Mutating a minibinder against 5-formyltetrahydrofolate cyclo-ligase

The target was 5-formyltetrahydrofolate cyclo-ligase from Endozoicomonas.

Target sequence: MEESRSELRRMLRERRRNLTKEHQLAASNRLVDCLKQQHDLFNAEYFALYLASDGEINPVMLQQYLWQLGKSCYLPVVKNKVMLFAPYTQSTKLVINRFGIPEPLVERDEFIAPANLDVVFMPLTGFDLSGARLGMGGGFYDRTFEQTGERTRLIGLAHECQMVEKIPIEEWDVPLTGVATDRAYHAF

Starting binder sequence: QESILEAFAQLQQRYEALAEQFLEEIDYEDPDDPDGPERREVVKRIIRRNLEQNEELLEIAEKLQ

Here is the predicted structure of the unmutated complex.
């Protein structure tokens, strides 16, 4: 089971690395176009995103759209084996953590609890149409949202080429509301 | 089209400033992090790759104008 997921991660990272830079730029816009069709999604107020790395689909245009709509946006801050979420605005100061990931530099009382987020956009390594997914292997999103109530919608972001026929399911995998790609929104 | 270039340019500027400062400061040792030197070299590689990728994306965005 673990070997199969590890082999899939390697294959899917290679697919992602083979995307052209023109594709990556266009994908950022197409992602927004696909998500805009989910009108109920943008009635929410509290959104979490990420800063793309290693060829991940870049949510920069989605972030811009959310700011234009006046939404409260957040980025993850790693604490031990879970994440807290800090406000992210155009003026937010960032620092790079020990994993090389930019994080907001904010005061401790500015964090929002994961359960108070309405929508969480998270990066994926792979997914299938049954709703199974493959993360980076660290388990941070699974641990952070393992007891998420019905309020918080978890939406994976990926390139369409990261879809496979079947991903082995782990008992502790947190289910997704859907996956948005550069081509479509896949509801589950 | 200016909105697309502006979004990538803003992200590039914030990341470049942060990355340059981090690369200058990363050699600080943390006695509670025994894998620090090795992790720091991996992190440096990731950051340099991200800077290169962001520069390439901005160049393509400018060409499309």
């Amino acid at each position: 089971m673990e070997e199969s997921r590890s082999e899939l991660r390697r294959m899917l990272r290679e697919r992602r690395r083979n995307l052209t830079k023109e594709h990556q730029l266009a994908a950022s816009n197409r992602l927004v176009d696909c998500l805009k069709q989910q009108h109920d999604l943008f009635n929410a107020e509290y959104f979490a995103l990420y800063l793309a790395s290693d060829g991940e689909i870049n949510p920069v245009m989605l972030q811009q759209y959310l700011w234009q709509l006046g939404k409260s946006c957040y980025l993850p801050v790693v604490k031990n084996k879970v994440m807290l979420f800090a406000p992210y605005t155009q003026s937010t100061k960032l620092v790079i953590n020990r994993f090389g990931i930019p994080e907001p530099l904010v005061e401790r009382d500015e964090f929002i609890a994961p359960a108070n987020l309405d929508v969480v956009f998270m990066p994926l390594t792979g997914f299938d149409l049954s709703g199974a997914r493959l993360g980076m292997g660290g388990g941070f999103y699974d641990r952070t949202f393992e007891q998420t109530g019905e309020r918080t919608r978890l939406i994976g972001l990926a390139h369409e080429c990261q879809m496979v026929e079947k991903i082995p399911i782990e008992e502790w995998d947190v289910p997704l509301t859907g996956v948005a790609t550069d081509r479509a929104y896949h509801a589950f | 089209q200016e909105s697309i270039l502006e979004a990538f340019a803003q992200l590039q500027q914030r990341y470049e400033a942060l990355a340059e400062q981090f690369l200058e400061e990363i050699d600080y040792e943390d006695p509670d992090d025994p894998d620090g030197p090795e992790r720091r070299e991996v992190v440096k590689r990731i950051i340099r790759r991200n800077l290169e990728q962001n520069e390439e994306l901005l160049e393509i965005a400018e060409k499309l104008q």

All structures and binding changes came from computed predictions for each variant, not from measurements.

Trial 1 changed phenylalanine 22 to leucine in the binder's first helix. As far as predicted binding went, the mutation was detrimental. Phe22 had rested against target Ile96, whereas the leucine variant could not be placed reliably on the target. The smaller side chain may have covered Ile96 less well than the ring. The starting sequence remained the working design.

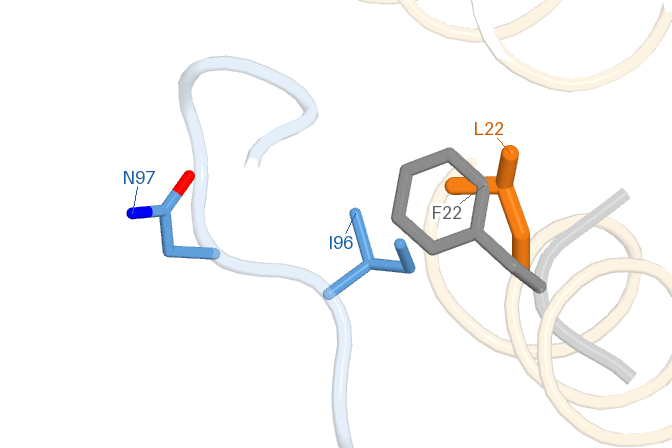
Phenylalanine 22 (gray) to leucine (orange), with target Ile96 and Asn97 in blue. Dashes in these pictures mark polar contacts in a single prediction; a bond that most other predictions lack is treated as absent in the text.

Trial 2 changed phenylalanine 8 to aspartate, also in the first helix. The modelled grip on the target loosened, and Phe8 stayed. Its ring had packed against target Leu25 and Val60, and the variant had no dependable binding position. A short, charged side chain was probably a poor partner for those nonpolar residues, since burying a carboxylate strips away its water.

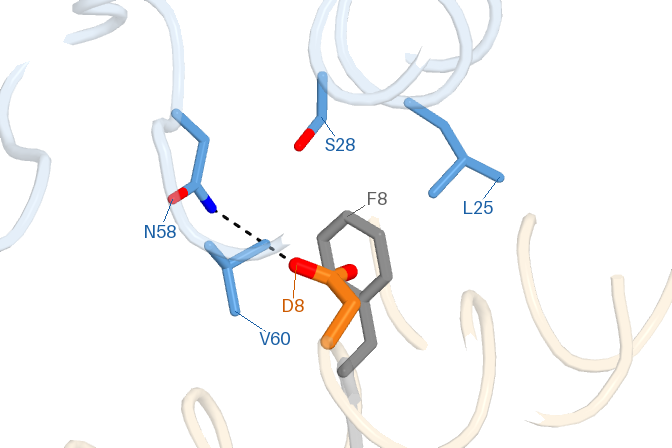
Phenylalanine 8 to aspartate, with target Leu25, Ser28, Asn58 and Val60.

Trial 3, leucine 18 to tryptophan in the first helix, was notable for impairing predicted binding and was dropped. Leu18 had lain against target Leu94, Val95, Ile96 and Pro102. The variant's placement was too uncertain to read contacts from, but the indole may have been too bulky for this hydrophobic patch.

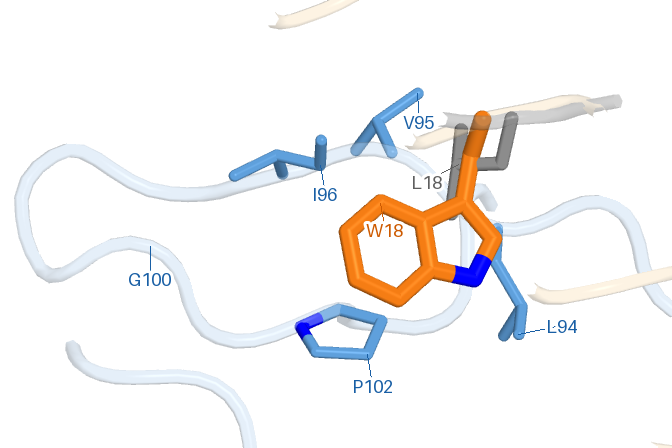
Leucine 18 to tryptophan, with target Leu94, Val95, Ile96, Gly100 and Pro102.

Trial 4 changed asparagine 50 to phenylalanine in the second helix. For computed binding, this was harmful, so Asn50 stayed. It had only grazed target Ser53 and Asp54, and the variant gave no trustworthy arrangement of the complex. A large nonpolar ring plausibly suited those polar neighbours less well than an amide.

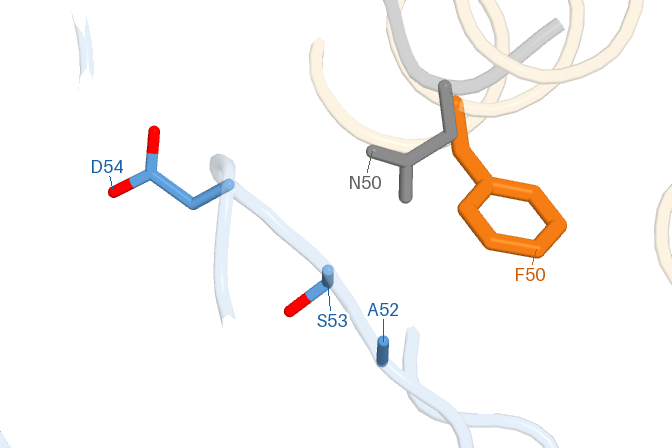
Asparagine 50 to phenylalanine, with the variant laid onto the earlier design's pose beside target Ala52, Ser53 and Asp54.

Trial 5 changed glutamate 2 to methionine in the loop at the binder's N-terminus. The predicted grip tightened greatly, and the variant became the working design. Glu2 had made no lasting contact, while Met2 packed against target Gln64. Elsewhere, binder Asn50 gained hydrogen bonds to target Ser53 and the backbone of Asp54. However, binder Arg49 came near the like charge of target Arg17, binder Ile4 left target Asn29, and binder Arg14 lost its hydrogen bond and packing with target Tyr88. A flexible, uncharged side chain may have settled against the target more readily, though the scattered changes suggested that a broader adjustment also contributed.

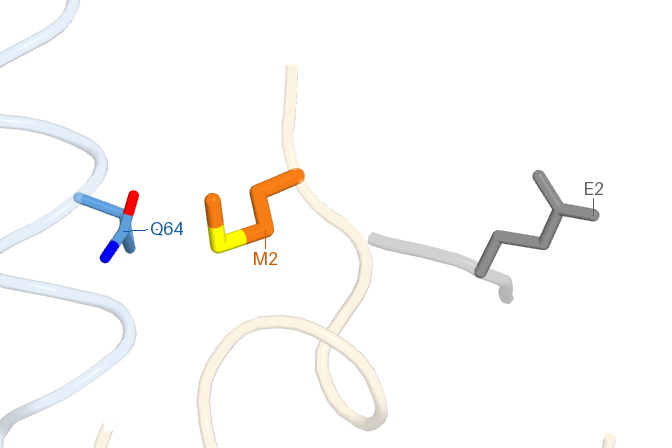
Glutamate 2 to methionine, with the old binder laid onto the new pose beside target Gln64.

Trial 6, isoleucine 60 to valine in the second helix, was notable for improving predicted binding and was carried forward. Both side chains packed against target Lys21, Glu22 and Leu25, so the contacts did not explain the gain. Valine, one carbon smaller, may simply have fitted more easily against that target helix.

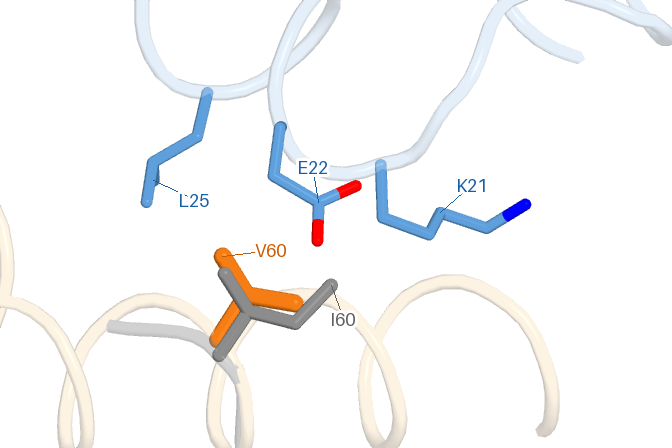
Isoleucine 60 to valine, with target Lys21, Glu22 and Leu25.

Trial 7 changed leucine 18 to alanine. In terms of modelled binding, the mutation was beneficial, and it joined the working design. Leu18 had by then been touching target Leu94 and Ile96, and Ala18 reached Val95 as well. Binder Leu11 gained packing against target Leu51, and binder Arg14 gained hydrogen bonds to the backbone of target Thr89 and Gln90, although binder Asn50 lost its bond to target Ser53. Together with the tryptophan result, this suggested that a small residue here let the first helix sit more snugly.

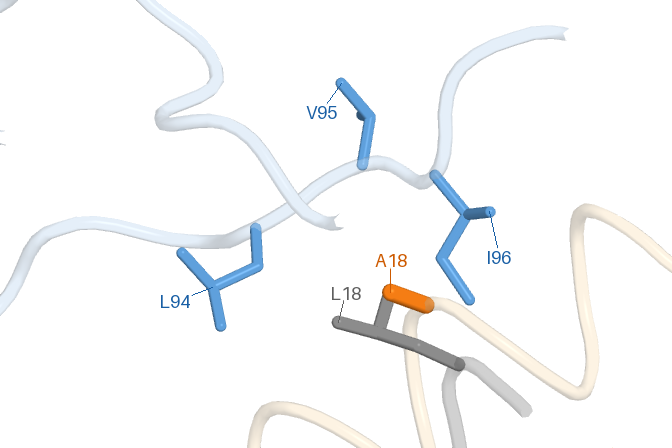
Leucine 18 to alanine, with target Leu94, Val95 and Ile96.

Trial 8 changed leucine 11 to glutamine in the first helix. The computed grip neither tightened nor loosened appreciably, and Leu11 stayed. Glutamine kept the packing against target Leu51 and Val60 and added a hydrogen bond to target Asn58. Binder Arg14 meanwhile lost its bonds to the backbone of target Thr89 and Thr92, which may have cancelled any benefit.

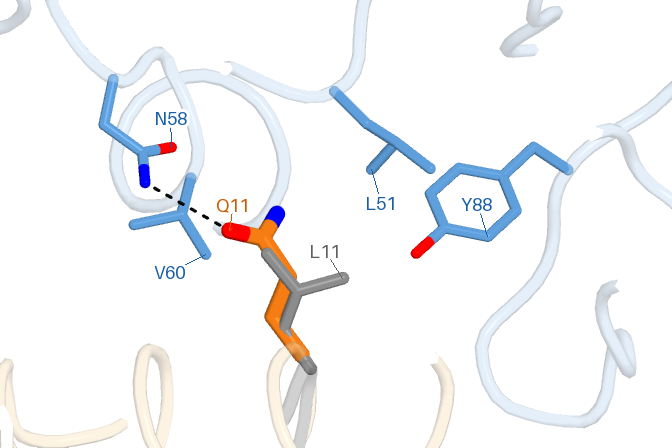
Leucine 11 to glutamine, with target Leu51, Asn58, Val60 and Tyr88.

Trial 9, valine 43 to methionine in the second helix, was notable for leaving predicted binding about level and was not kept. Val43 had packed against target Phe99, while methionine only brushed the target loop from Asn97 to Gly100. Binder Leu11 lost contact with target Leu51, but binder Arg39 no longer sat near the like charge of target Arg98. Lost packing and relieved repulsion may have balanced.

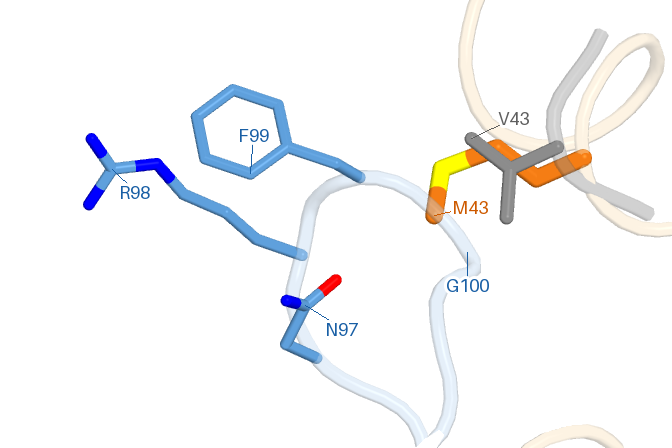
Valine 43 to methionine, with target Asn97, Arg98, Phe99 and Gly100.

Trial 10 changed glutamate 56 to histidine in the second helix. As far as expected binding went, this was neutral, and Glu56 stayed. The glutamate had made only glancing contact with target Lys21, whereas histidine packed against it. Trading a complementary charge for some packing on a flexible lysine apparently offered little.

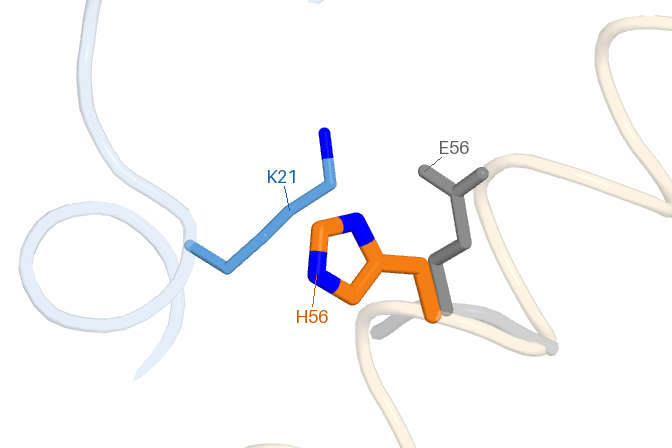
Glutamate 56 to histidine, with target Lys21.

Trial 11 changed glutamate 29 to methionine in the loop between the binder's helices. The modelled grip held about steady, and the working design was unchanged. Glu29 had skimmed target Arg98, and Met29 found no consistent partner. Binder Asp30 gained a salt bridge to that arginine, while binder Leu11 lost target Leu51 and binder Arg14 lost its bond to the backbone of target Thr92. Unlike at position 2, methionine supplied no packing of its own.

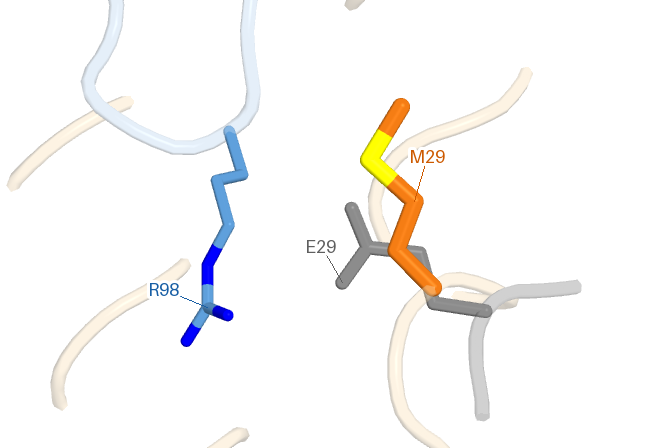
Glutamate 29 to methionine, with target Arg98.

Trial 12, alanine 7 to tryptophan in the first helix, was of interest because it severely impaired predicted binding. Ala7 had touched target Gln64, and tryptophan also reached target Trp67 and Gln90. Binder Ile47 gained contact with target Gly100, but binder Ile4 came off target Leu25 and binder Arg14 stopped packing against target Gln90. The ring probably made its new contacts at the cost of displacing the helix. Ala7 was retained.

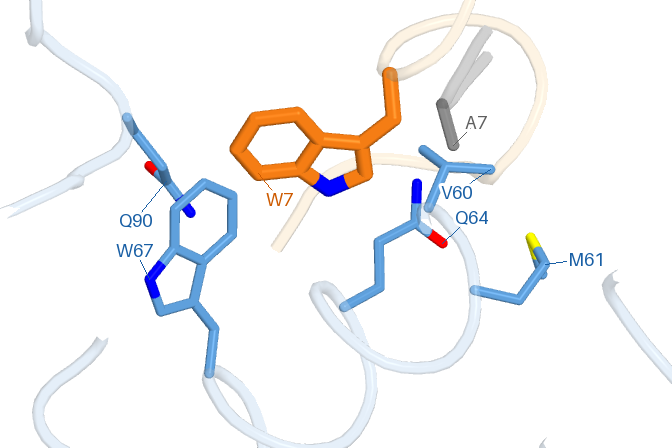
Alanine 7 to tryptophan, with target Val60, Met61, Gln64, Trp67 and Gln90.

Trial 13 changed leucine 57 to methionine in the second helix. The predicted grip was much the same, so Leu57 stayed. Methionine preserved the packing against target Lys21 and Leu25 and extended it to Gln24. Either hydrophobic side chain seemed adequate for this surface.

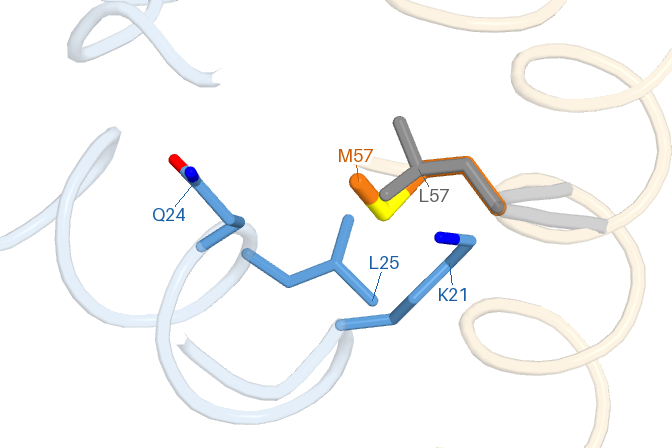
Leucine 57 to methionine, with target Lys21, Gln24 and Leu25.

Trial 14, methionine 2 to leucine, was of interest because it hardly moved computed binding. In the working design, Met2 by then only lightly touched target Met61 and Gln64. Leucine packed against Gln64, while binder Arg14 lost its bond to the backbone of target Thr92. The earlier gain here may therefore have come from replacing glutamate with a nonpolar residue, with no special need for methionine. Met2 was retained.

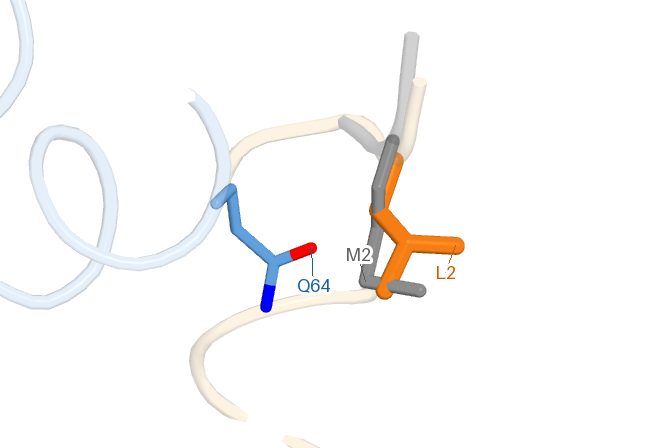
Methionine 2 to leucine, with target Gln64.

Trial 15 changed alanine 7 to tyrosine. For predicted binding, the mutation was strongly detrimental, and it was dropped. In place of alanine's contact with target Gln64, tyrosine packed against target Val60 and Trp67 and hydrogen-bonded to target Tyr88. Binder Met2, Ile4 and Ile47 gained contacts with target Gln90, Val60 and Gly100, respectively. However, Ile4 again left target Leu25, and binder Arg14 lost its bonds to target Tyr88 and the backbone of Thr89. As with tryptophan, a large ring appeared to unseat neighbouring residues.

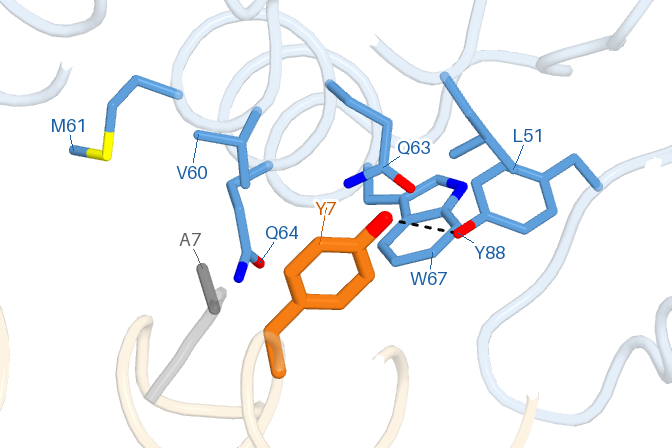
Alanine 7 to tyrosine, with target residues including Val60, Gln64, Trp67 and Tyr88.

Trial 16 changed alanine 7 to valine. The modelled grip was neither clearly tighter nor looser, and Ala7 stayed. Valine kept the contact with target Gln64 and added target Val60 and Met61 without disturbing contacts elsewhere. The site seemed to have room for a small branched side chain without rewarding it.

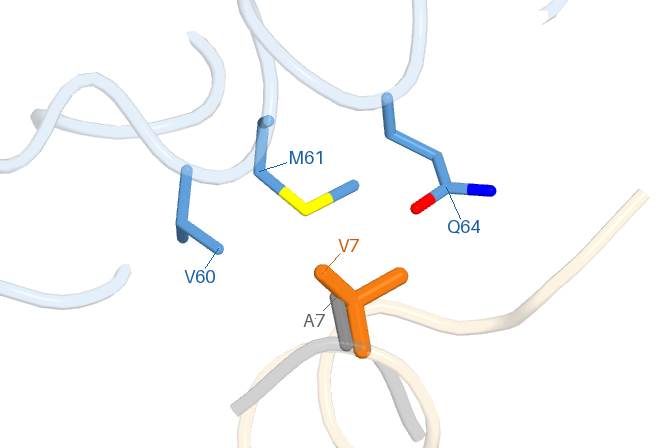
Alanine 7 to valine, with target Val60, Met61 and Gln64.

The best design overall came from trial 7 and combined glutamate 2 to methionine, isoleucine 60 to valine and leucine 18 to alanine. It was predicted to bind far better than the starting design, and its interface was modelled with confidence.

Final binder sequence: QMSILEAFAQLQQRYEAAAEQFLEEIDYEDPDDPDGPERREVVKRIIRRNLEQNEELLEVAEKLQ

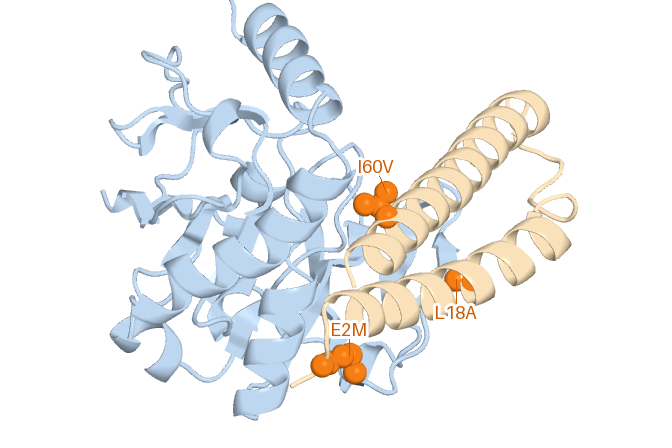
The final complex, with the target in pale blue, the binder in pale orange and the side chains of binder Met2, Ala18 and Val60 as orange spheres.

Against this target, the predictions favored a largely hydrophobic face built from both binder helices. Binder Ile4, Phe8, Leu57, Val60 and Ala61 gathered around target Leu25, while binder Leu11 covered target Leu51 and Val60. Binder Tyr15, Ala18, Phe22 and Ile47 gathered around target Ile96. Polar contacts completed the interface: binder Arg14 hydrogen-bonded to target Tyr88 and the backbone of Thr89, Gln90 and Thr92, binder Asp33 formed a salt bridge with target Arg98, and binder Gln53 bonded to target Lys21. Those three binder residues were never mutated, so their importance was inferred from structure alone.

On the binder, the predictions favored methionine or leucine at position 2, alanine at 18, valine over isoleucine at 60, and alanine or valine at 7. Phenylalanine was preferred at 8 and 22, although each was compared with only one alternative. Positions 11, 29, 43, 56 and 57 tolerated the mutations tried without benefiting. The choices to avoid were aromatic rings at 7 above all, along with tryptophan at 18, phenylalanine at the polar position 50, aspartate at 8 and leucine at 22. Extra contacts at a single residue often brought no predicted gain, and the side chains that fared best seemed to be those that let the rest of the binder stay well seated.